# Side-chain substitutions in a minibinder against a DUF4440 protein

The target was a DUF4440 domain-containing protein, with this sequence: MKKIILGLFLAIAGTQWSAAQNSTADQEIIKLSREKWRWMADKNVAVLDSLFDEKSMFVHMGGSWGKQRELETIKSGGIWYKKADIHEVSVKVINNTAILLNRIDLLAVVGGNEVTNPFMVTEIYVKQNGNWKLGVLSFTRLLTPSGR

Its binding site consisted mostly of strands and their connecting loops. It offered hydrophobic and polar side chains, along with glycines whose exposed backbone was available for hydrogen bonding.

The starting design was a 93-residue minibinder: GGKVEVAGVLVRNENGDLAFDDDKEFKDDAEAKQYLETALWILMTMDLEEVKGDPRLRAKVVKILRKMAAGAEKIGQKELYKSTKELLEKVLQ

The binder faced the site mainly through helices 1 and 4. All structures and outcomes described here were computed, and none was measured in an experiment. Each mutant was made from, and compared with, the best design so far, called the reference. Substitutions always refer to the binder.

## 1. p.Lys24Leu

Lys24 lay in a binder loop and had no lasting contact with the target. The calculation was indifferent to leucine, and the reference stood. Leu24 also failed to engage the target, which probably explained why losing the charge mattered so little.

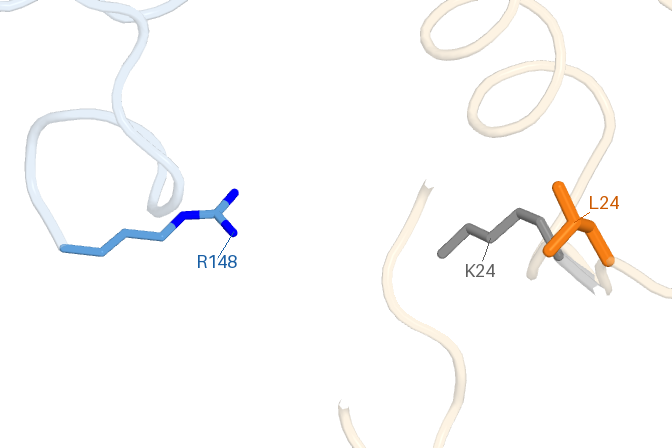
The p.Lys24Leu substitution, with the old side chain in gray, the new one in orange and target Arg148 in blue. Here and below, any dashes link polar atoms that lie close in one sampled model; the description keeps to bonds found in a majority of the models.

## 2. p.Tyr35Asp

Tyr35, in binder helix 1, made no persistent contact with the target. The mutant was favored by the calculation and became the reference. Asp35 made none either, so the contacts did not explain the gain.

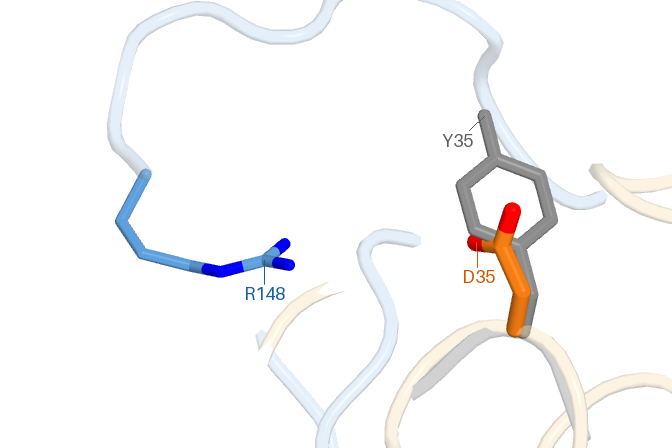
The p.Tyr35Asp substitution, shown with target Arg148.

## 3. p.Ile42His and p.Met46Tyr

Binder Ile42, in helix 1, rested against target Met61, while Met46, in the following loop, lay against target Gly62. The pair was neither favored nor disfavored and was not kept. His42 touched target Met61 and Gly62, Tyr46 still covered Gly62, and binder Glu5 gained a salt bridge to target Arg141. Both new side chains may have been adequate replacements, although opposing effects could also have cancelled.

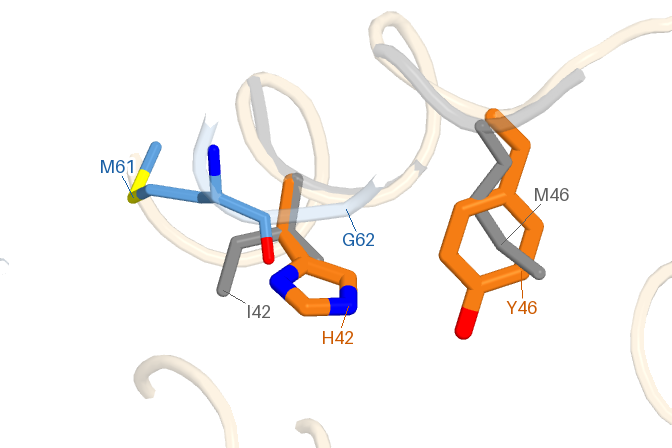
The p.Ile42His and p.Met46Tyr substitutions, with target Met61 and Gly62.

## 4. p.Met46Ala

Here the binder's loop methionine, which lay against target Gly62, was changed alone. The calculation disfavored alanine, so Met46 stayed. Ala46 only grazed target Gly62, Gly63 and Arg69, suggesting that a methyl group was too short to cover this stretch of backbone.

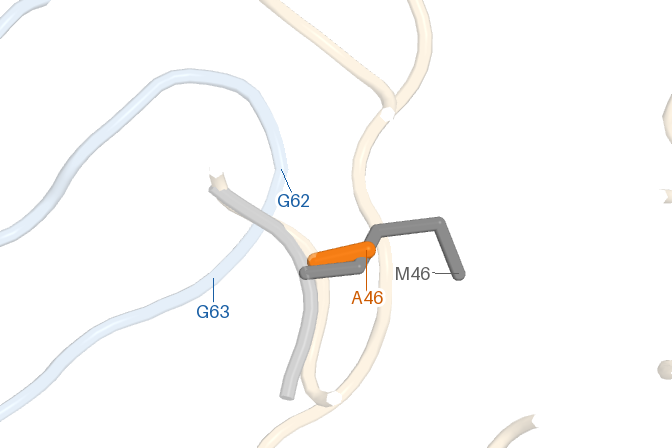
A close-up of p.Met46Ala with target Gly62 and Gly63.

## 5. p.Asn13Asp and p.Glu79Gln

Asn13, in binder strand 2, had no stable target contact, and Glu79, in helix 4, merely brushed target Gly111, Gly112 and Asn113. This mutant was favored, and both substitutions were carried forward.

Asp13 remained outside the interface, whereas Gln79 hydrogen-bonded to the backbone of target Gly111 and leaned on Gly112. An amide can donate a hydrogen bond to a backbone carbonyl, which a carboxylate cannot. That was a plausible source of the gain, but neither substitution was tested alone.

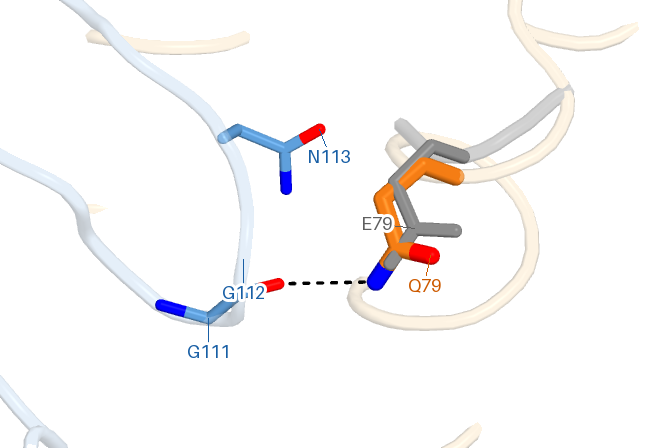
The p.Glu79Gln substitution, with target Gly111, Gly112 and Asn113.

## 6. p.Glu37Val

Glu37, in binder helix 1, lay against target Asn113 and Val115. The calculation favored valine, which entered the reference. Val37 kept the same partners. Elsewhere, binder Trp41 reached target Ile79, and binder Met44 gained a backbone hydrogen bond to target Arg69 while losing touch with Gly111. A compact, uncharged side chain probably suited the surface around target Val115 better than a carboxylate, which is costly to shield from water.

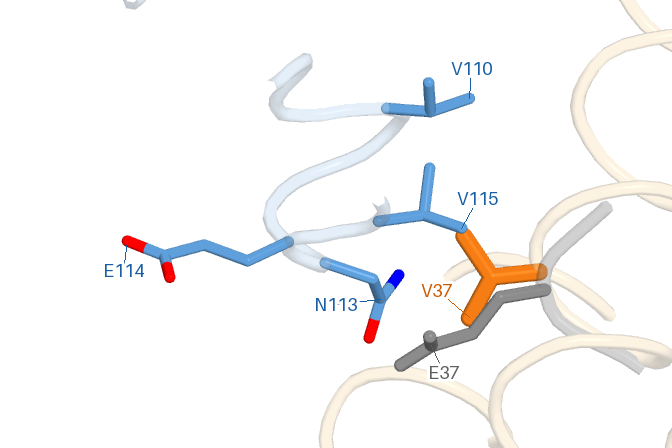
A view of p.Glu37Val with target Val110, Asn113, Glu114 and Val115.

## 7. p.Thr38Trp

Thr38, in binder helix 1, hydrogen-bonded to target Asn117 and pressed against Arg141. Tryptophan was disfavored and was discarded. It touched target Met61, Asn117, Phe119 and Arg141 but lacked the hydrogen bond. Binder Trp41 also lost target Leu106, and binder Ile42 lost target Met61, so the large ring appeared to make its contacts at its neighbors' expense.

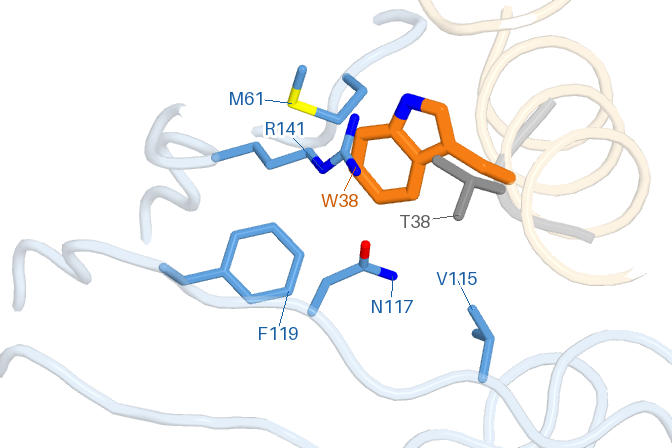
The p.Thr38Trp substitution, with target Met61, Val115, Asn117, Phe119 and Arg141.

## 8. p.Lys33His

Lys33, in binder helix 1, made only glancing contact with target Glu114. The calculation showed no real preference, and lysine was retained. His33 just skimmed target Asn113 and Glu114, consistent with a position on the rim of the interface.

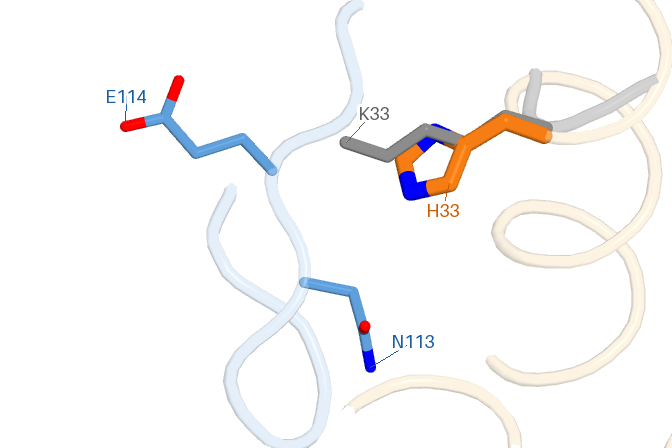
A close-up of p.Lys33His with target Asn113 and Glu114.

## 9. p.Gln34Leu

From binder helix 1, Gln34 hydrogen-bonded to the backbone of target Thr116 and to Asn117. Leucine was disfavored by the calculation, leaving the reference unchanged. Leu34 made only faint contact with target Val115, Thr116 and Asn117, and binder Met44 lost its backbone bond to target Arg69. The likely cost was the missing amide, since a hydrocarbon side chain could not satisfy the polar groups of this strand.

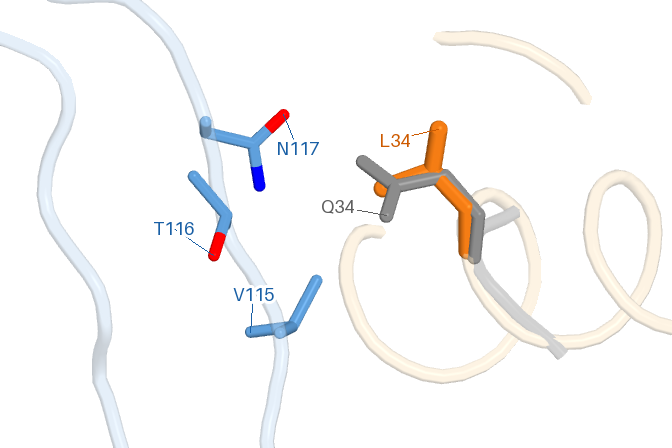
The p.Gln34Leu substitution, with target Val115, Thr116 and Asn117.

## 10. p.Thr38Gln

Binder Thr38, the partner of target Asn117 and Arg141, was next replaced by a longer polar residue. The calculation disfavored this mutant, and threonine stayed. Gln38 preserved the hydrogen bond and the Arg141 contact and added target Met61, but binder Trp41 again lost target Leu106. Hydrogen bonding alone thus seemed insufficient, perhaps because the extra length disturbed the neighboring tryptophan.

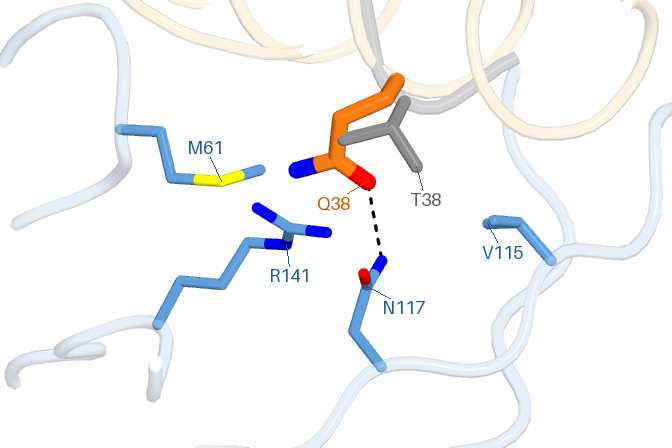
A view of p.Thr38Gln with target Met61, Val115, Asn117 and Arg141.

## 11. p.Val37Thr

Val37, in binder helix 1, sat against target Asn113 and Val115. Threonine came out about level with the reference and was not adopted. It kept these contacts, although binder Trp41 lost target Ile79. Valine and threonine are both small, neutral and beta-branched, so the earlier gain probably owed more to those features than to the Ile79 contact.

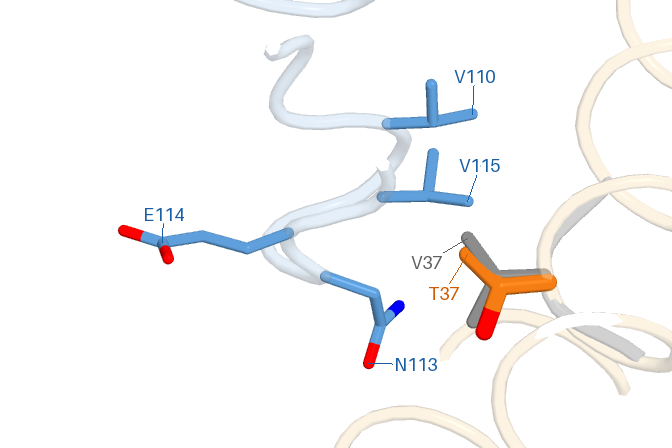
The p.Val37Thr substitution, with target Val110, Asn113, Glu114 and Val115.

## 12. p.Thr38Ser and p.Gln79Val

Binder Thr38 engaged target Asn117 and Arg141, while binder Gln79 bonded to the backbone of target Gly111 and touched Gly112. Together the substitutions were disfavored, and neither was kept. Ser38 held the Asn117 bond but lost Arg141, and Val79 touched Gly112 but lost the Gly111 bond. Either loss could have contributed, and this mutant could not separate them.

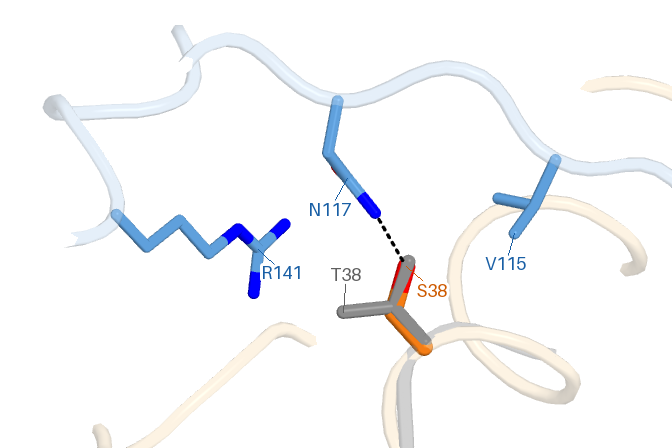
The p.Thr38Ser substitution, with target Val115, Asn117 and Arg141.

## 13. p.Leu80Phe

Leu80, in binder helix 4, lay against target Asn113 and hydrogen-bonded to it through its own backbone. The calculation disfavored phenylalanine, so leucine remained. Phe80 made the same contacts, which therefore gave no explanation. A poorer fit of the rigid ring was one possibility.

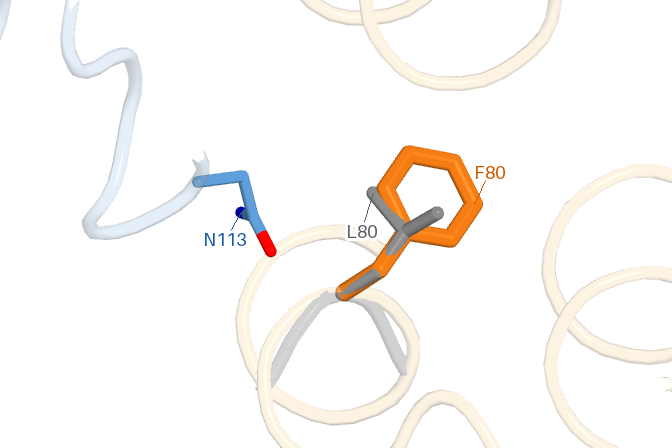
A close-up of p.Leu80Phe with target Asn113.

## 14. p.Met44His

Met44, in binder helix 1, touched target Val110, and its backbone bonded to target Arg69. Histidine was neither favored nor disfavored, and the reference stood. His44 kept the Val110 contact without the Arg69 bond, suggesting that this bond contributed little.

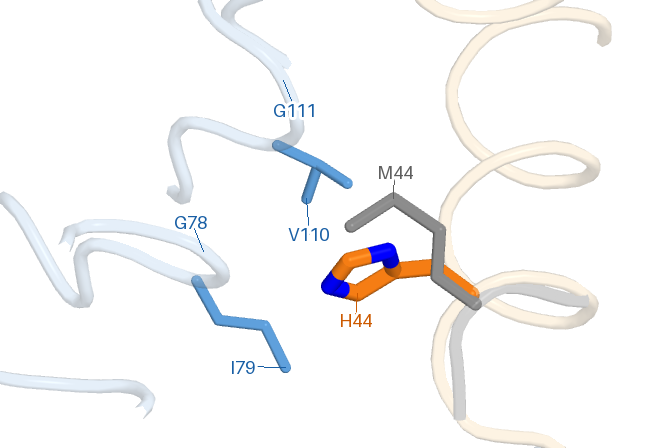
The p.Met44His substitution, with target Gly78, Ile79, Val110 and Gly111.

## 15. p.Thr45Leu

Thr45, at the end of binder helix 1, nestled against target His60 and Trp65. Its hydroxyl bonded to the backbone of target Gly62, and its own backbone bonded to that of Gly63. Leucine was strongly disfavored by the calculation and was dropped.

Leu45 still touched target His60 and Trp65 and reached Ile79, but the bonds to the glycines vanished. Target Arg69 now bonded to the binder backbone at Leu45 and Met46 instead of Met44. Removing the hydroxyl while adding bulk probably shifted the helix end off the target's glycine backbone.

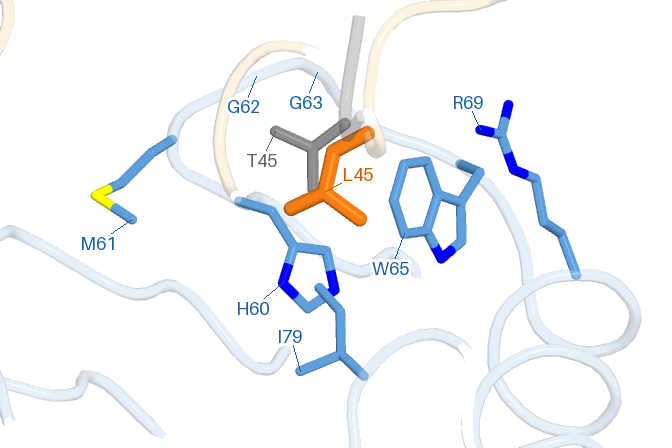
A view of p.Thr45Leu with target His60, Met61, Gly62, Gly63, Trp65, Arg69 and Ile79.

## 16. p.Thr38Ser

Binder Thr38, which bonded to target Asn117 and leaned on Arg141, was now changed to serine alone. The mutant was disfavored and set aside. Ser38 kept the hydrogen bond but lost Arg141, implying that threonine's methyl group supplied useful packing. This substitution could therefore have accounted for the result of mutant 12, leaving the effect of p.Gln79Val unresolved.

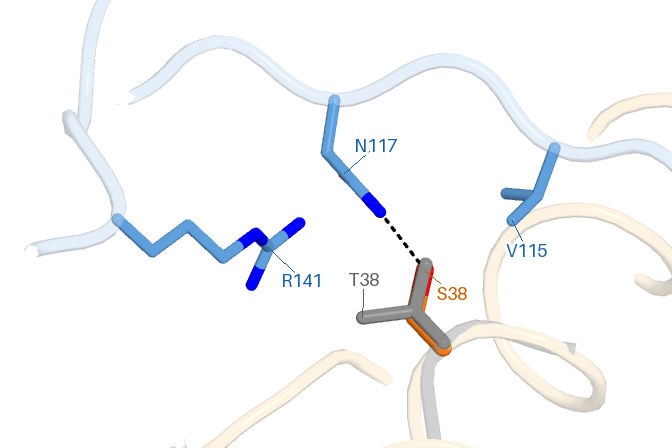
A close-up of p.Thr38Ser with target Val115, Asn117 and Arg141.

## 17. p.Lys33Gln

Lys33, in binder helix 1, only brushed target Glu114. The calculation rated glutamine about equal, and the reference was unchanged. Gln33 made the same faint contact, so, as with histidine, the positive charge seemed dispensable.

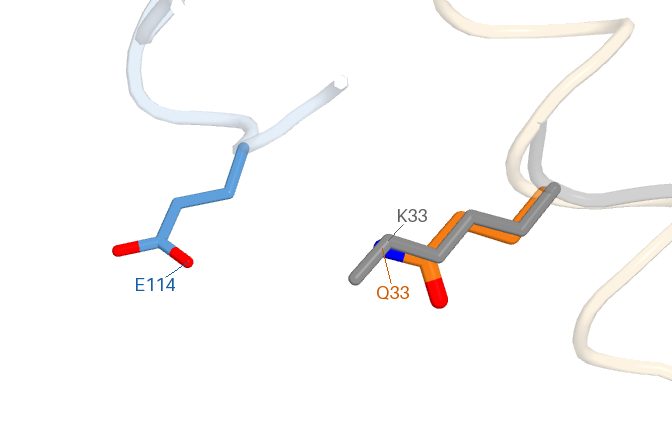
The p.Lys33Gln substitution, with target Glu114.

## The final design and the target's preferences

The best design overall was mutant 6: GGKVEVAGVLVRDENGDLAFDDDKEFKDDAEAKQDLVTALWILMTMDLEEVKGDPRLRAKVVKILRKMAAGAEKIGQKQLYKSTKELLEKVLQ

It carried p.Asn13Asp, p.Tyr35Asp, p.Glu37Val and p.Glu79Gln. The calculation strongly favored it over the start, and its interface was predicted with confidence.

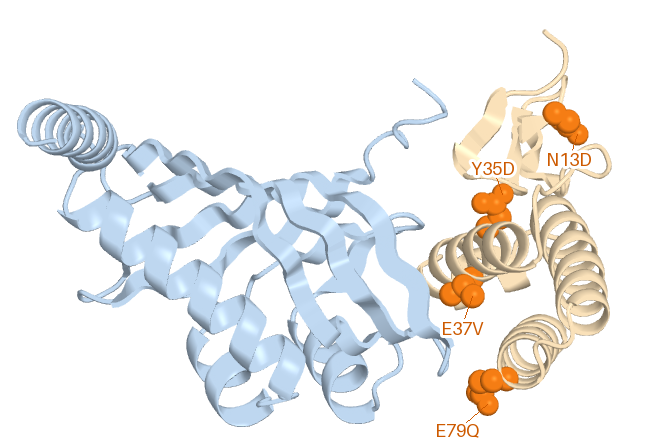
The whole final complex, with the target in pale blue, the binder in pale orange and the side chains that differ from the start as orange spheres.

In the model, binder helix 1 carried most of the interface. Its Trp41 lay among target Met61, Ile79, Leu106, Ala108, Val110, Val115 and Phe119. From helix 4, binder Ser83 hydrogen-bonded to target Gly111 and Asn113. Neither binder residue was varied, so their importance was inferred from contacts alone.

Around that hydrophobic center, the predictions favored closely fitting polar side chains on the binder: above all Thr45 against the target's glycine backbone, along with Gln34 and Thr38 beside target Asn117. They also favored a small, neutral, branched residue at binder position 37, methionine over alanine at 46, and leucine over phenylalanine at 80. Gln79 was favored jointly with Asp13, and Asp35 for no reason visible in the contacts. Binder positions 24, 33 and 44 tolerated the replacements tried, as did 42 and 46 when changed together.

The predictions argued against leucine in place of the hydrogen-bonding side chains at 34 and 45, against glutamate at 37, and against either enlarging or trimming Thr38.